# An antibody Fv against a Bacillus DUF2524 family protein

The starting design was an antibody Fv that lay against a helical stretch of its target, a DUF2524 family protein from Bacillus.

Target sequence, possibly a single domain: MSGFEKALEAVHQAEESVYHAQASTEIGDRQKSVLHLQIAKEKVHQAQKEVEGDVDAQHRLHQAVEHLRHLEEAQQALED

Starting Fv: VH: QVQLVQSGAELKKPGASVKLSCKASGYTFTDYNMSWVKQATGQGLEWIGEINTKRGTTYYNEKFKGRATLTADKSTSTAYMELRSLRSEDSAVYFCARLLNGLIMDIWGTGTTVTVSS VL: DIQMTQSPSSLSASVGDRVTITCKASDHIDAFLAWYQQKPGQAPRLLISGAILLDTGVPSRFSGSGTGKDYTLTISSLQPEDFATYYCQQSDNKPFTFGGGTKVEIK

In silico complex, binder last:
């Protein structure tokens, strides 16, 4: 699996983790959502280095960065 | 500088109790749970449990439940572990470790050696 | 409880070698895995969290990978200061559990 594909998969896993935490009463699920977001950010960062010169991949990774920003805002709303 | 400084070595007889301390400095004590880990001589690592330093709530590994008691003193930024009814197999080095995000032991204490001998 | 099976239990290597250590969880742990280094007489030191996230101050020759149940720590070019015992630890479910350790020795 390419670094680009691994990054998109990590973003999907972070999304699922945040949505699960929104529906959960368990503090552990909120803690896991933070770690999933950190993993996805690292994977996206690495993928951005690997796709320099590929305009389409760069565009899709920028969309992933914006999606992660929204997920982080949603996750932070859980941390009263 | 973030650090966890633990109390000195303990020599105990079977059946006694021991209370170990872990003094935190360089960070806000109540922002992180504190965990405790056992390492018997020449052995691997075993998680004992954790305490929420803000709320005082605890979670114990079942193997230590009923014998281990975790407490925290916010005013001195110190976590404690008491282990009762000591046996020879309790001889080990005991570490405290700060839990980042409740999941990651990012800073470890200096360790306290407990020796239980008859 | 989730059992962590770490292999090998020991290995001998030379400075400059590529070293690979594996951990297998008895159930899926969703990348909630940490790697620690421990030298004799010292506390463990965090190397990697979240299976892949290098801790601050840890040399870039250390890397982690894996998903599901199977995780790997790699040292790309072994240095003299890397001879130590390495432990994995899962934090997906409590109690947190450790692998049995891998002692990396001088060949």
């Amino acid at each position: 699996m390419s670094g680009f594909e691994k990054a998109l998969e990590a973003v999907h896993q972070a999304e699922e983790s945040v949505y699960h935490a929104q529906a959960s009463t368990e503090i552990g699920d909120r803690q896991k959502s933070v770690l999933h977001l950190q993993i996805a950010k690292e994977k996206v960062h690495q993928a951005q280095k690997e796709v320099e010169g590929d305009v389409d991949a760069q565009h899709r990774l920028h969309q992933a960065v914006e999606h992660l920003r929204h997920l982080e805002e949603a996750q932070q709303a859980l941390e009263d | 500088q973030v650090q966890l400084v633990q109390s000195g070595a303990e020599l105990k007889k079977p059946g006694a109790s021991v209370k170990l301390s872990c003094k935190a400095s360089g960070y806000t004590f109540t922002d992180y749970n504190m965990s405790w880990v056992k390492q018997a001589t020449g052995q691997g690592l075993e998680w004992i449990g954790e305490i929420n330093t803000k709320r005082g709530t605890t979670y114990y590994n079942e193997k230590f439940k009923g014998r281990a008691t975790l407490t925290a003193d916010k005013s001195t930024s110190t976590a404690y572990m008491e282990l009762r009814s000591l046996r020879s197999e309790d001889s080990a080095v005991y570490f405290c470790a700060r839990l980042l995000n409740g999941l990651i032991m990012d800073i470890w204490g200096t360790g306290t050696t407990v020796t239980v001998s008859s | 409880d989730i059992q962590m099976t770490q292999s090998p239990s020991s290995l001998s290597a030379s400075v400059g070698d590529r070293v690979t250590i594996t951990c297998k969880a008895s159930d899926h742990i969703d990348a909630f895995l940490a790697w620690y280094q421990q030298k004799p007489g010292q506390a463990p030191r965090l190397l990697i969290s979240g299976a892949i996230l290098l801790d601050t101050g840890v040399p870039s020759r250390f890397s982690g990978s894996g998903t599901g149940k199977d995780y790997t720590l790699t040292i790309s070019s072994l240095q003299p200061e890397d001879f130590a015992t390495y432990y994995c630890q899962q934090s997906d479910n409590k109690p947190f559990t450790f692998g049995g350790g891998t002692k990396v020795e001088i060949k």

Numbering is sequential along each chain, and binder residues are marked VH or VL. The light chain supplied most of the interface. VL D92 paired with target K32, VL F32 covered target K32, L35 and H36, and VL I52 and L53 together met target Q38, I39, E42 and K43. From the heavy chain, VH L103 rested against target Q31, K32 and L35.

All structures and binding effects described here were computed, and none was measured. Each trial modified the best design so far, called the template.

## The light-chain loops

Trial 1 made the mutation VL D92Y in CDR-L3, where the aspartate formed a salt bridge and a backbone hydrogen bond with target K32. The change was predicted to strengthen binding greatly and was carried forward. Tyrosine kept the hydrogen bond and lay against the lysine, while VL D30 gained contact with target H36. A ring against lysine's long hydrocarbon stem may be worth more than an exposed charge pair.

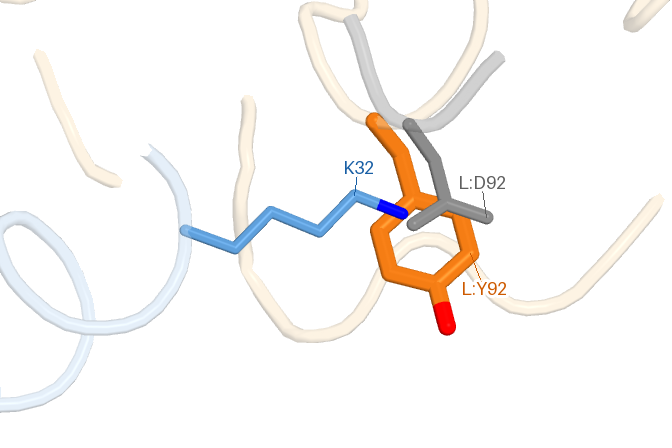
VL D92Y beside target K32, with the old side chain gray, the new one orange and the target blue. These views use one predicted model apiece and draw its polar contacts as dashes; some don't hold up in repeat predictions, and the text doesn't count them.

Trial 2 introduced VL G50L/L53G into CDR-L2. The glycine had grazed target L35 and I39, and the leucine had leaned on target Q38, I39 and E42. The pair was predicted to impair binding severely, and the Fv could no longer be placed reliably. Crowding at VL 50, lost packing at VL 53, or both could have been responsible.

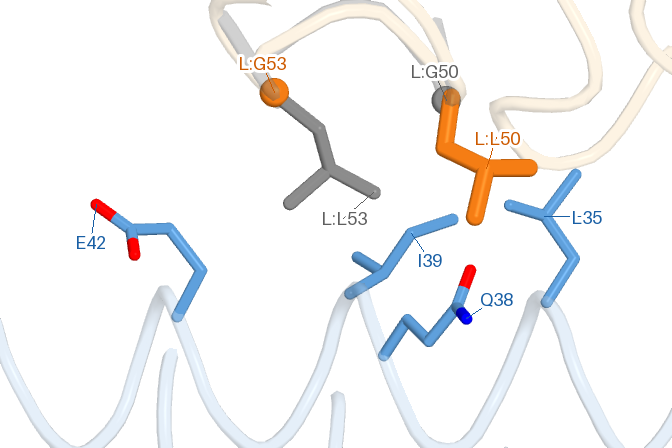
VL G50L/L53G laid onto the template's pose, with target L35, Q38, I39 and E42.

Trial 3 combined VL L53I/Y92D, altering the same leucine and the tyrosine that lay along target K32. This variant was expected to be a much weaker binder. The salt bridge returned, but VL D30 lost target H36, and the isoleucine reached target Q38 and I39 without E42. Reversing the first mutation probably cost a good deal, leaving the isoleucine's share uncertain.

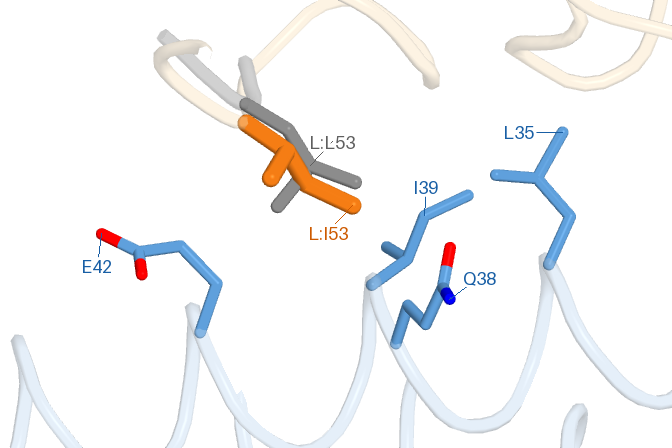
VL L53I with target L35, Q38, I39 and E42.

## CDR-L1 and the surface around target L35

Trial 4 tested VL F32V. In the template, this phenylalanine spanned target K32, L35, H36 and I39. Valine was predicted to destabilize the complex greatly, and no dependable binding arrangement emerged. It is hydrophobic but was probably too short to cover the patch.

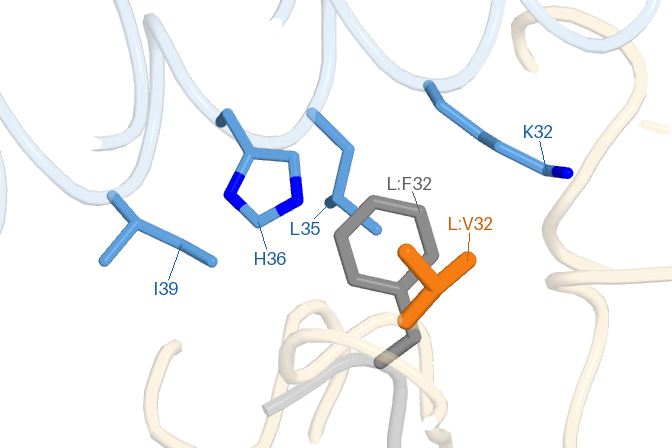
VL F32V with target K32, L35, H36 and I39.

Trial 5 replaced the same ring with an amide, VL F32N. Binding was predicted to weaken sharply, and the Fv's position was uncertain. A small polar group would be a poor partner for target L35 and I39.

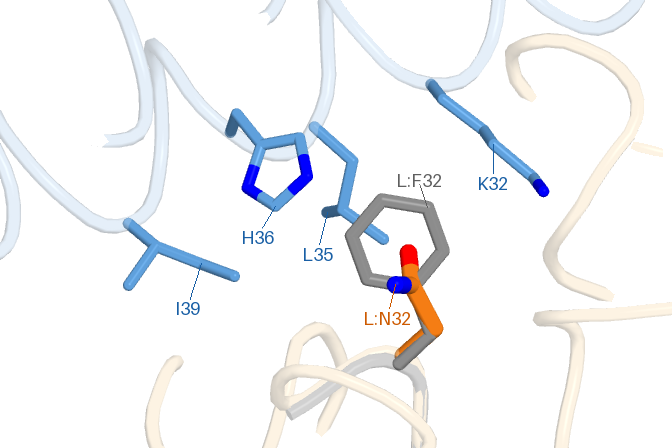
VL F32N laid onto the template's pose, with target K32, L35, H36 and I39.

Trial 6, VL F32D, put a negative charge where the ring had met target K32 and its neighbors. It was expected to give a far weaker binder, and it yielded no trustworthy model of the complex. Any attraction to the lysine seemingly could not repay the loss of nonpolar surface and the cost of stripping water from a carboxylate.

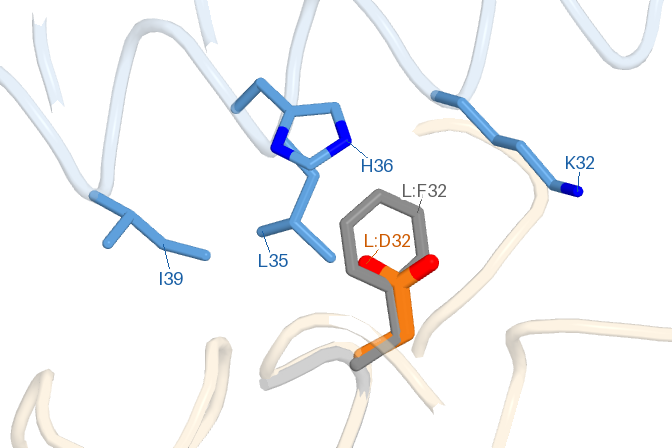
VL F32D laid onto the template's pose, with target K32, L35, H36 and I39.

## Around CDR-L3, CDR-H3 and CDR-L2

Trial 7 exchanged the tyrosine beside target K32 for arginine, VL Y92R. A large loss of binding strength was predicted, with no well-defined placement. Arginine removed the aromatic ring and would probably have repelled the lysine.

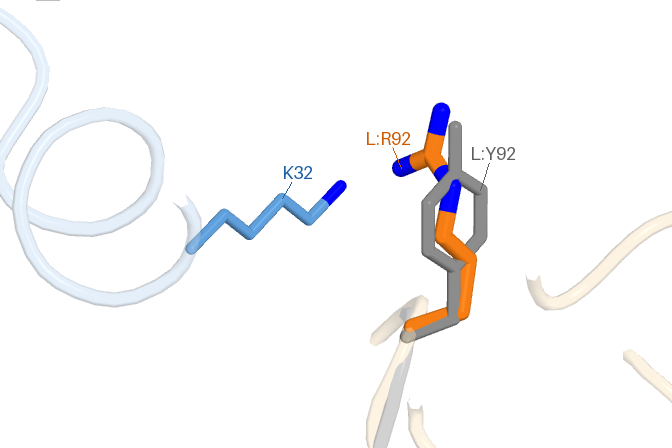
VL Y92R laid onto the template's pose, with target K32.

Trial 8 made VH N101D/L103I in CDR-H3, where the asparagine touched target V34 and the leucine touched target Q31 and L35. Together they were predicted to destabilize the complex severely, and the docking became unreliable. Either a charge beside valine or branching nearer the backbone might have spoiled the fit.

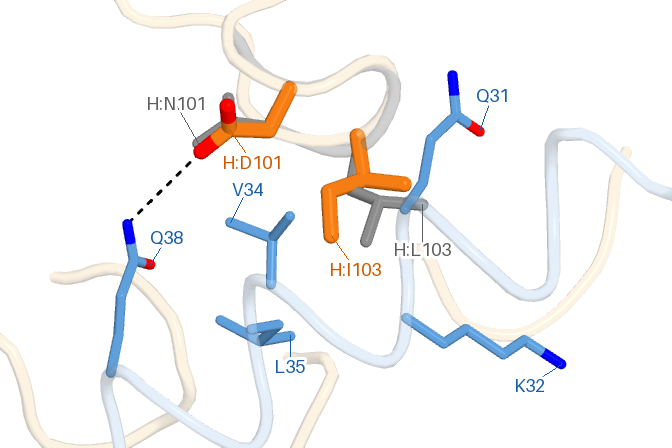
VH N101D/L103I with target Q31, K32, V34, L35 and Q38.

Trial 9, VL I52L, changed a side chain that rested on target E42 and K43. The mutation was predicted to impair binding greatly and left the binding mode unresolved. Because the two residues are isomers, shape probably mattered here beyond hydrophobicity alone.

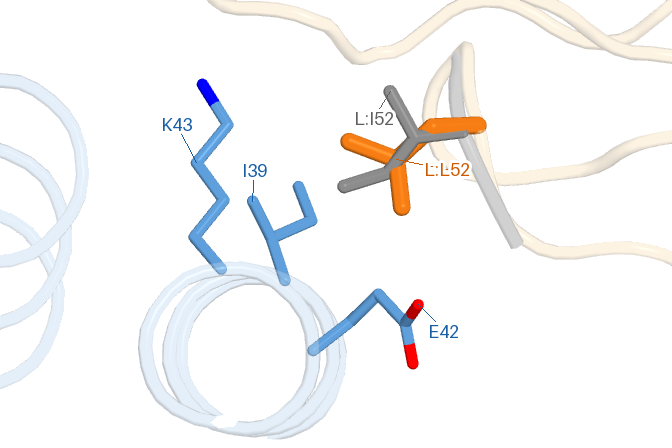
VL I52L with target I39, E42 and K43.

Trial 10 introduced VH G102N at a glycine that only brushed target Q31. The variant was expected to bind far more weakly and had no convincing placement. That light contact hardly explained the result, though the loop may have needed glycine's small size or backbone freedom.

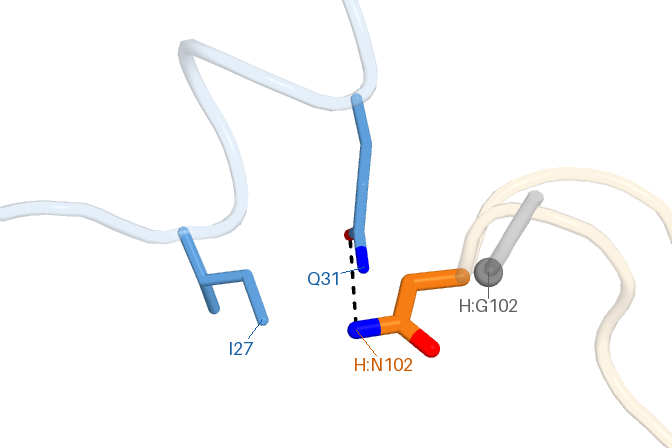
VH G102N with target I27 and Q31.

## The light chain along target L35 to K43

Trial 11, VL F32Y, added a hydroxyl to the ring covering target K32, L35, H36 and I39. Binding was predicted to weaken markedly, and the complex could not be modelled with confidence. The site may have lacked room or a hydrogen-bond partner for the hydroxyl.

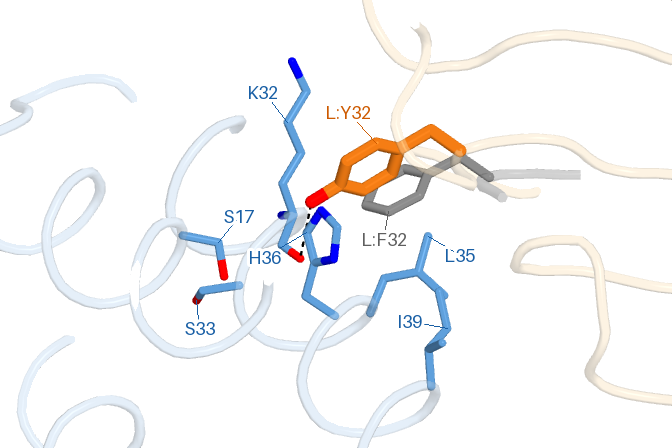
VL F32Y with target S17, K32, S33, L35, H36 and I39.

Trial 12 paired VL A31D/S91Y. The alanine had made slight contact with target I39, and the serine with target L35. The combination was predicted to destabilize the complex greatly, leaving the Fv's orientation in doubt. A short acid near isoleucine or a bulky ring near leucine could each have been at fault.

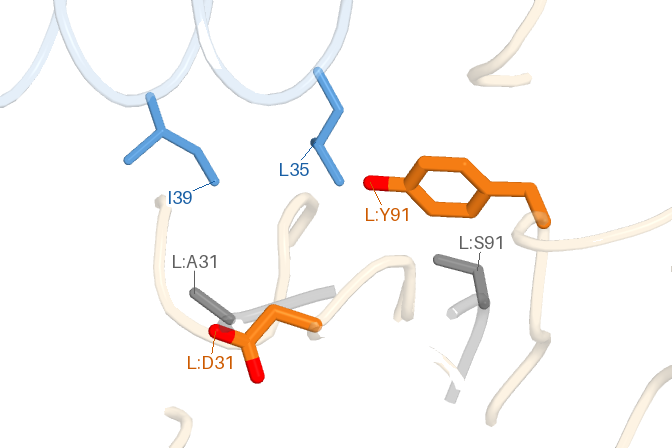
VL A31D/S91Y with target L35 and I39.

Trial 13, VL G50A, added a single methyl group to the glycine skirting target L35 and I39. The result was expected to be a much weaker binder, with no reliable fit to the target. Along with trial 2, this suggested that the position had little room for any side chain.

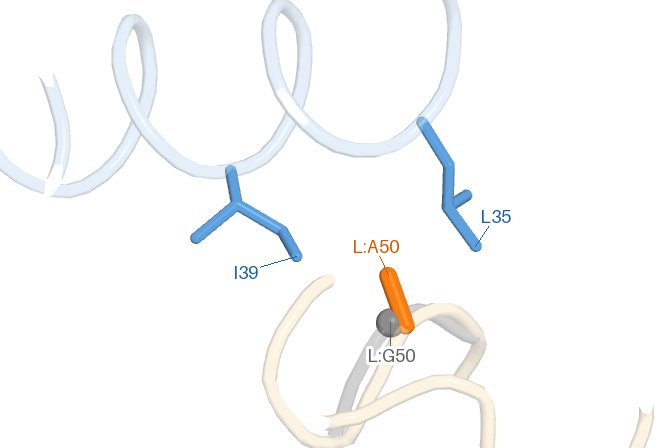
VL G50A with target L35 and I39.

Trial 14 made VL A31E, replacing the alanine at the edge of target I39. It was predicted to improve binding and joined the template. The glutamate formed a salt bridge with target K43, probably because it was long enough to carry its charge past the hydrophobic patch. The shorter aspartate had been tried only alongside VL S91Y, so the two acids could not be compared directly.

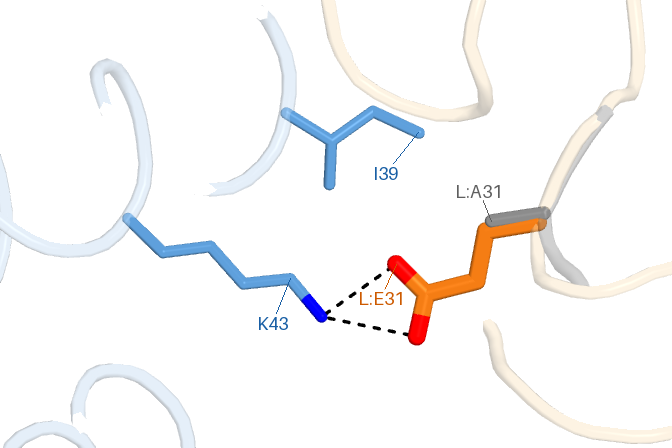
VL A31E with target I39 and K43.

Trial 15 tested VL F32H, a different ring against target K32, L35, H36 and I39. Histidine was predicted to impair binding substantially. It kept the first three contacts but lost target I39, and VL D30 came away from target H36. The smaller, more polar ring probably suited this largely nonpolar surface less well.

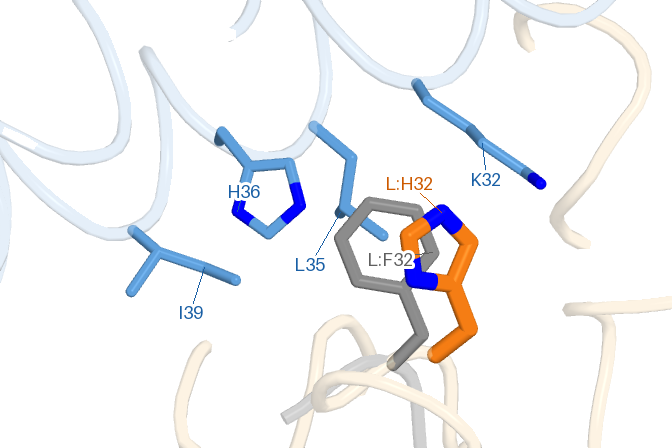
VL F32H with target K32, L35, H36 and I39.

## The heavy-chain loops and CDR-L1

Trial 16 combined VH T53P/VL F32I. The threonine, in CDR-H2, had no consistent target contact, whereas the phenylalanine spanned target K32, L35, H36 and I39. The pair was predicted to stabilize the complex, and both mutations were kept.

The isoleucine met target K32, L35 and H36, while VL I52 picked up target I39. VL D30 traded its packing against target H36 for a backbone hydrogen bond, and VH N101 gained contact with target Q31. Isoleucine, larger than valine and wholly nonpolar, may have filled the site while letting its neighbors settle. The proline made no lasting contact but could have stiffened its loop, so neither mutation could be credited alone.

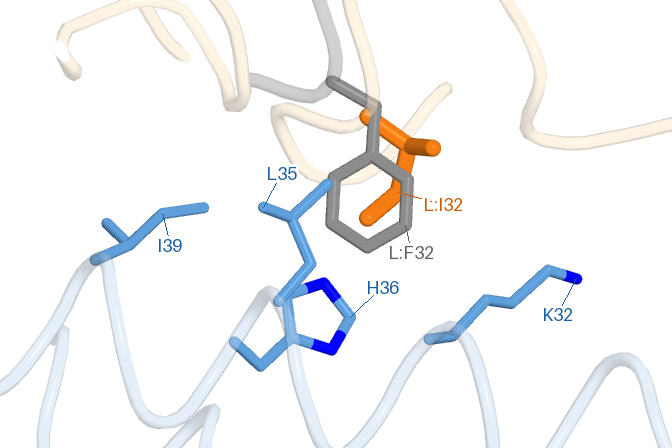
VL F32I with target K32, L35, H36 and I39.

Trial 17 made VH I104Y at a CDR-H3 residue that just reached target L35. It was predicted to weaken binding and was not adopted. Tyrosine only skimmed target L35 and Q38, while VH L103 lost contact with target K32. The larger ring may have shifted its neighbor while adding little of its own.

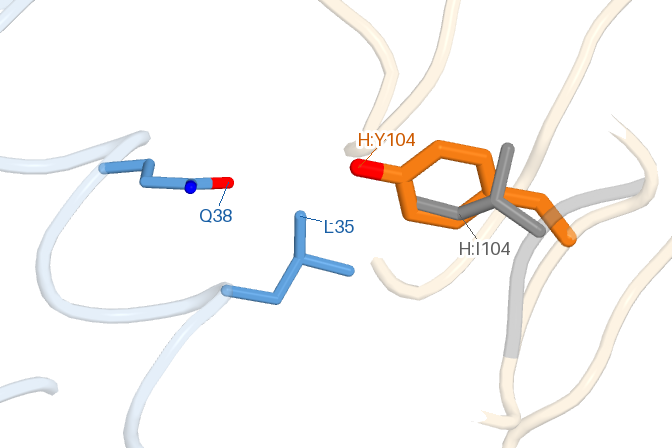
VH I104Y with target L35 and Q38.

## What the target wants from a binder

The best design came from trial 16 and carried VH T53P and VL A31E/F32I/D92Y. It was expected to be a much stronger binder than the starting Fv, and its interface was modelled with confidence.

Its sequence: VH: QVQLVQSGAELKKPGASVKLSCKASGYTFTDYNMSWVKQATGQGLEWIGEINPKRGTTYYNEKFKGRATLTADKSTSTAYMELRSLRSEDSAVYFCARLLNGLIMDIWGTGTTVTVSS VL: DIQMTQSPSSLSASVGDRVTITCKASDHIDEILAWYQQKPGQAPRLLISGAILLDTGVPSRFSGSGTGKDYTLTISSLQPEDFATYYCQQSYNKPFTFGGGTKVEIK

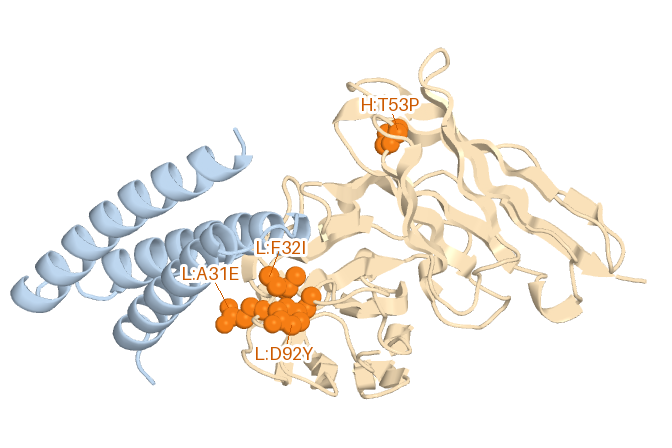
The whole final complex, with the target pale blue, the binder pale orange and the side chains that differ from the start as orange spheres.

The predictions favored a nonpolar center with polar contacts around it. Target K32, L35 and H36 were best covered by a sizeable hydrophobic residue at VL 32, either phenylalanine or, alongside VH P53, isoleucine. Target K32 also favored tyrosine at VL 92, whereas target K43 favored a salt bridge from glutamate at VL 31. VL I52 and L53 provided aliphatic packing from target Q38 to K43, VL D30 made a backbone hydrogen bond with target H36, and VH N101 hydrogen-bonded to the backbone of target Q31, with VH L103 packed nearby.

The predictions also favored keeping glycine at VL 50 and VH 102. They argued against small, polar or hydroxyl-bearing residues at VL 32, a positive charge facing target K32, and tyrosine at VH 104. Even leucine for isoleucine at VL 52 was disfavored, suggesting that this surface asks for a close match in shape as well as chemistry.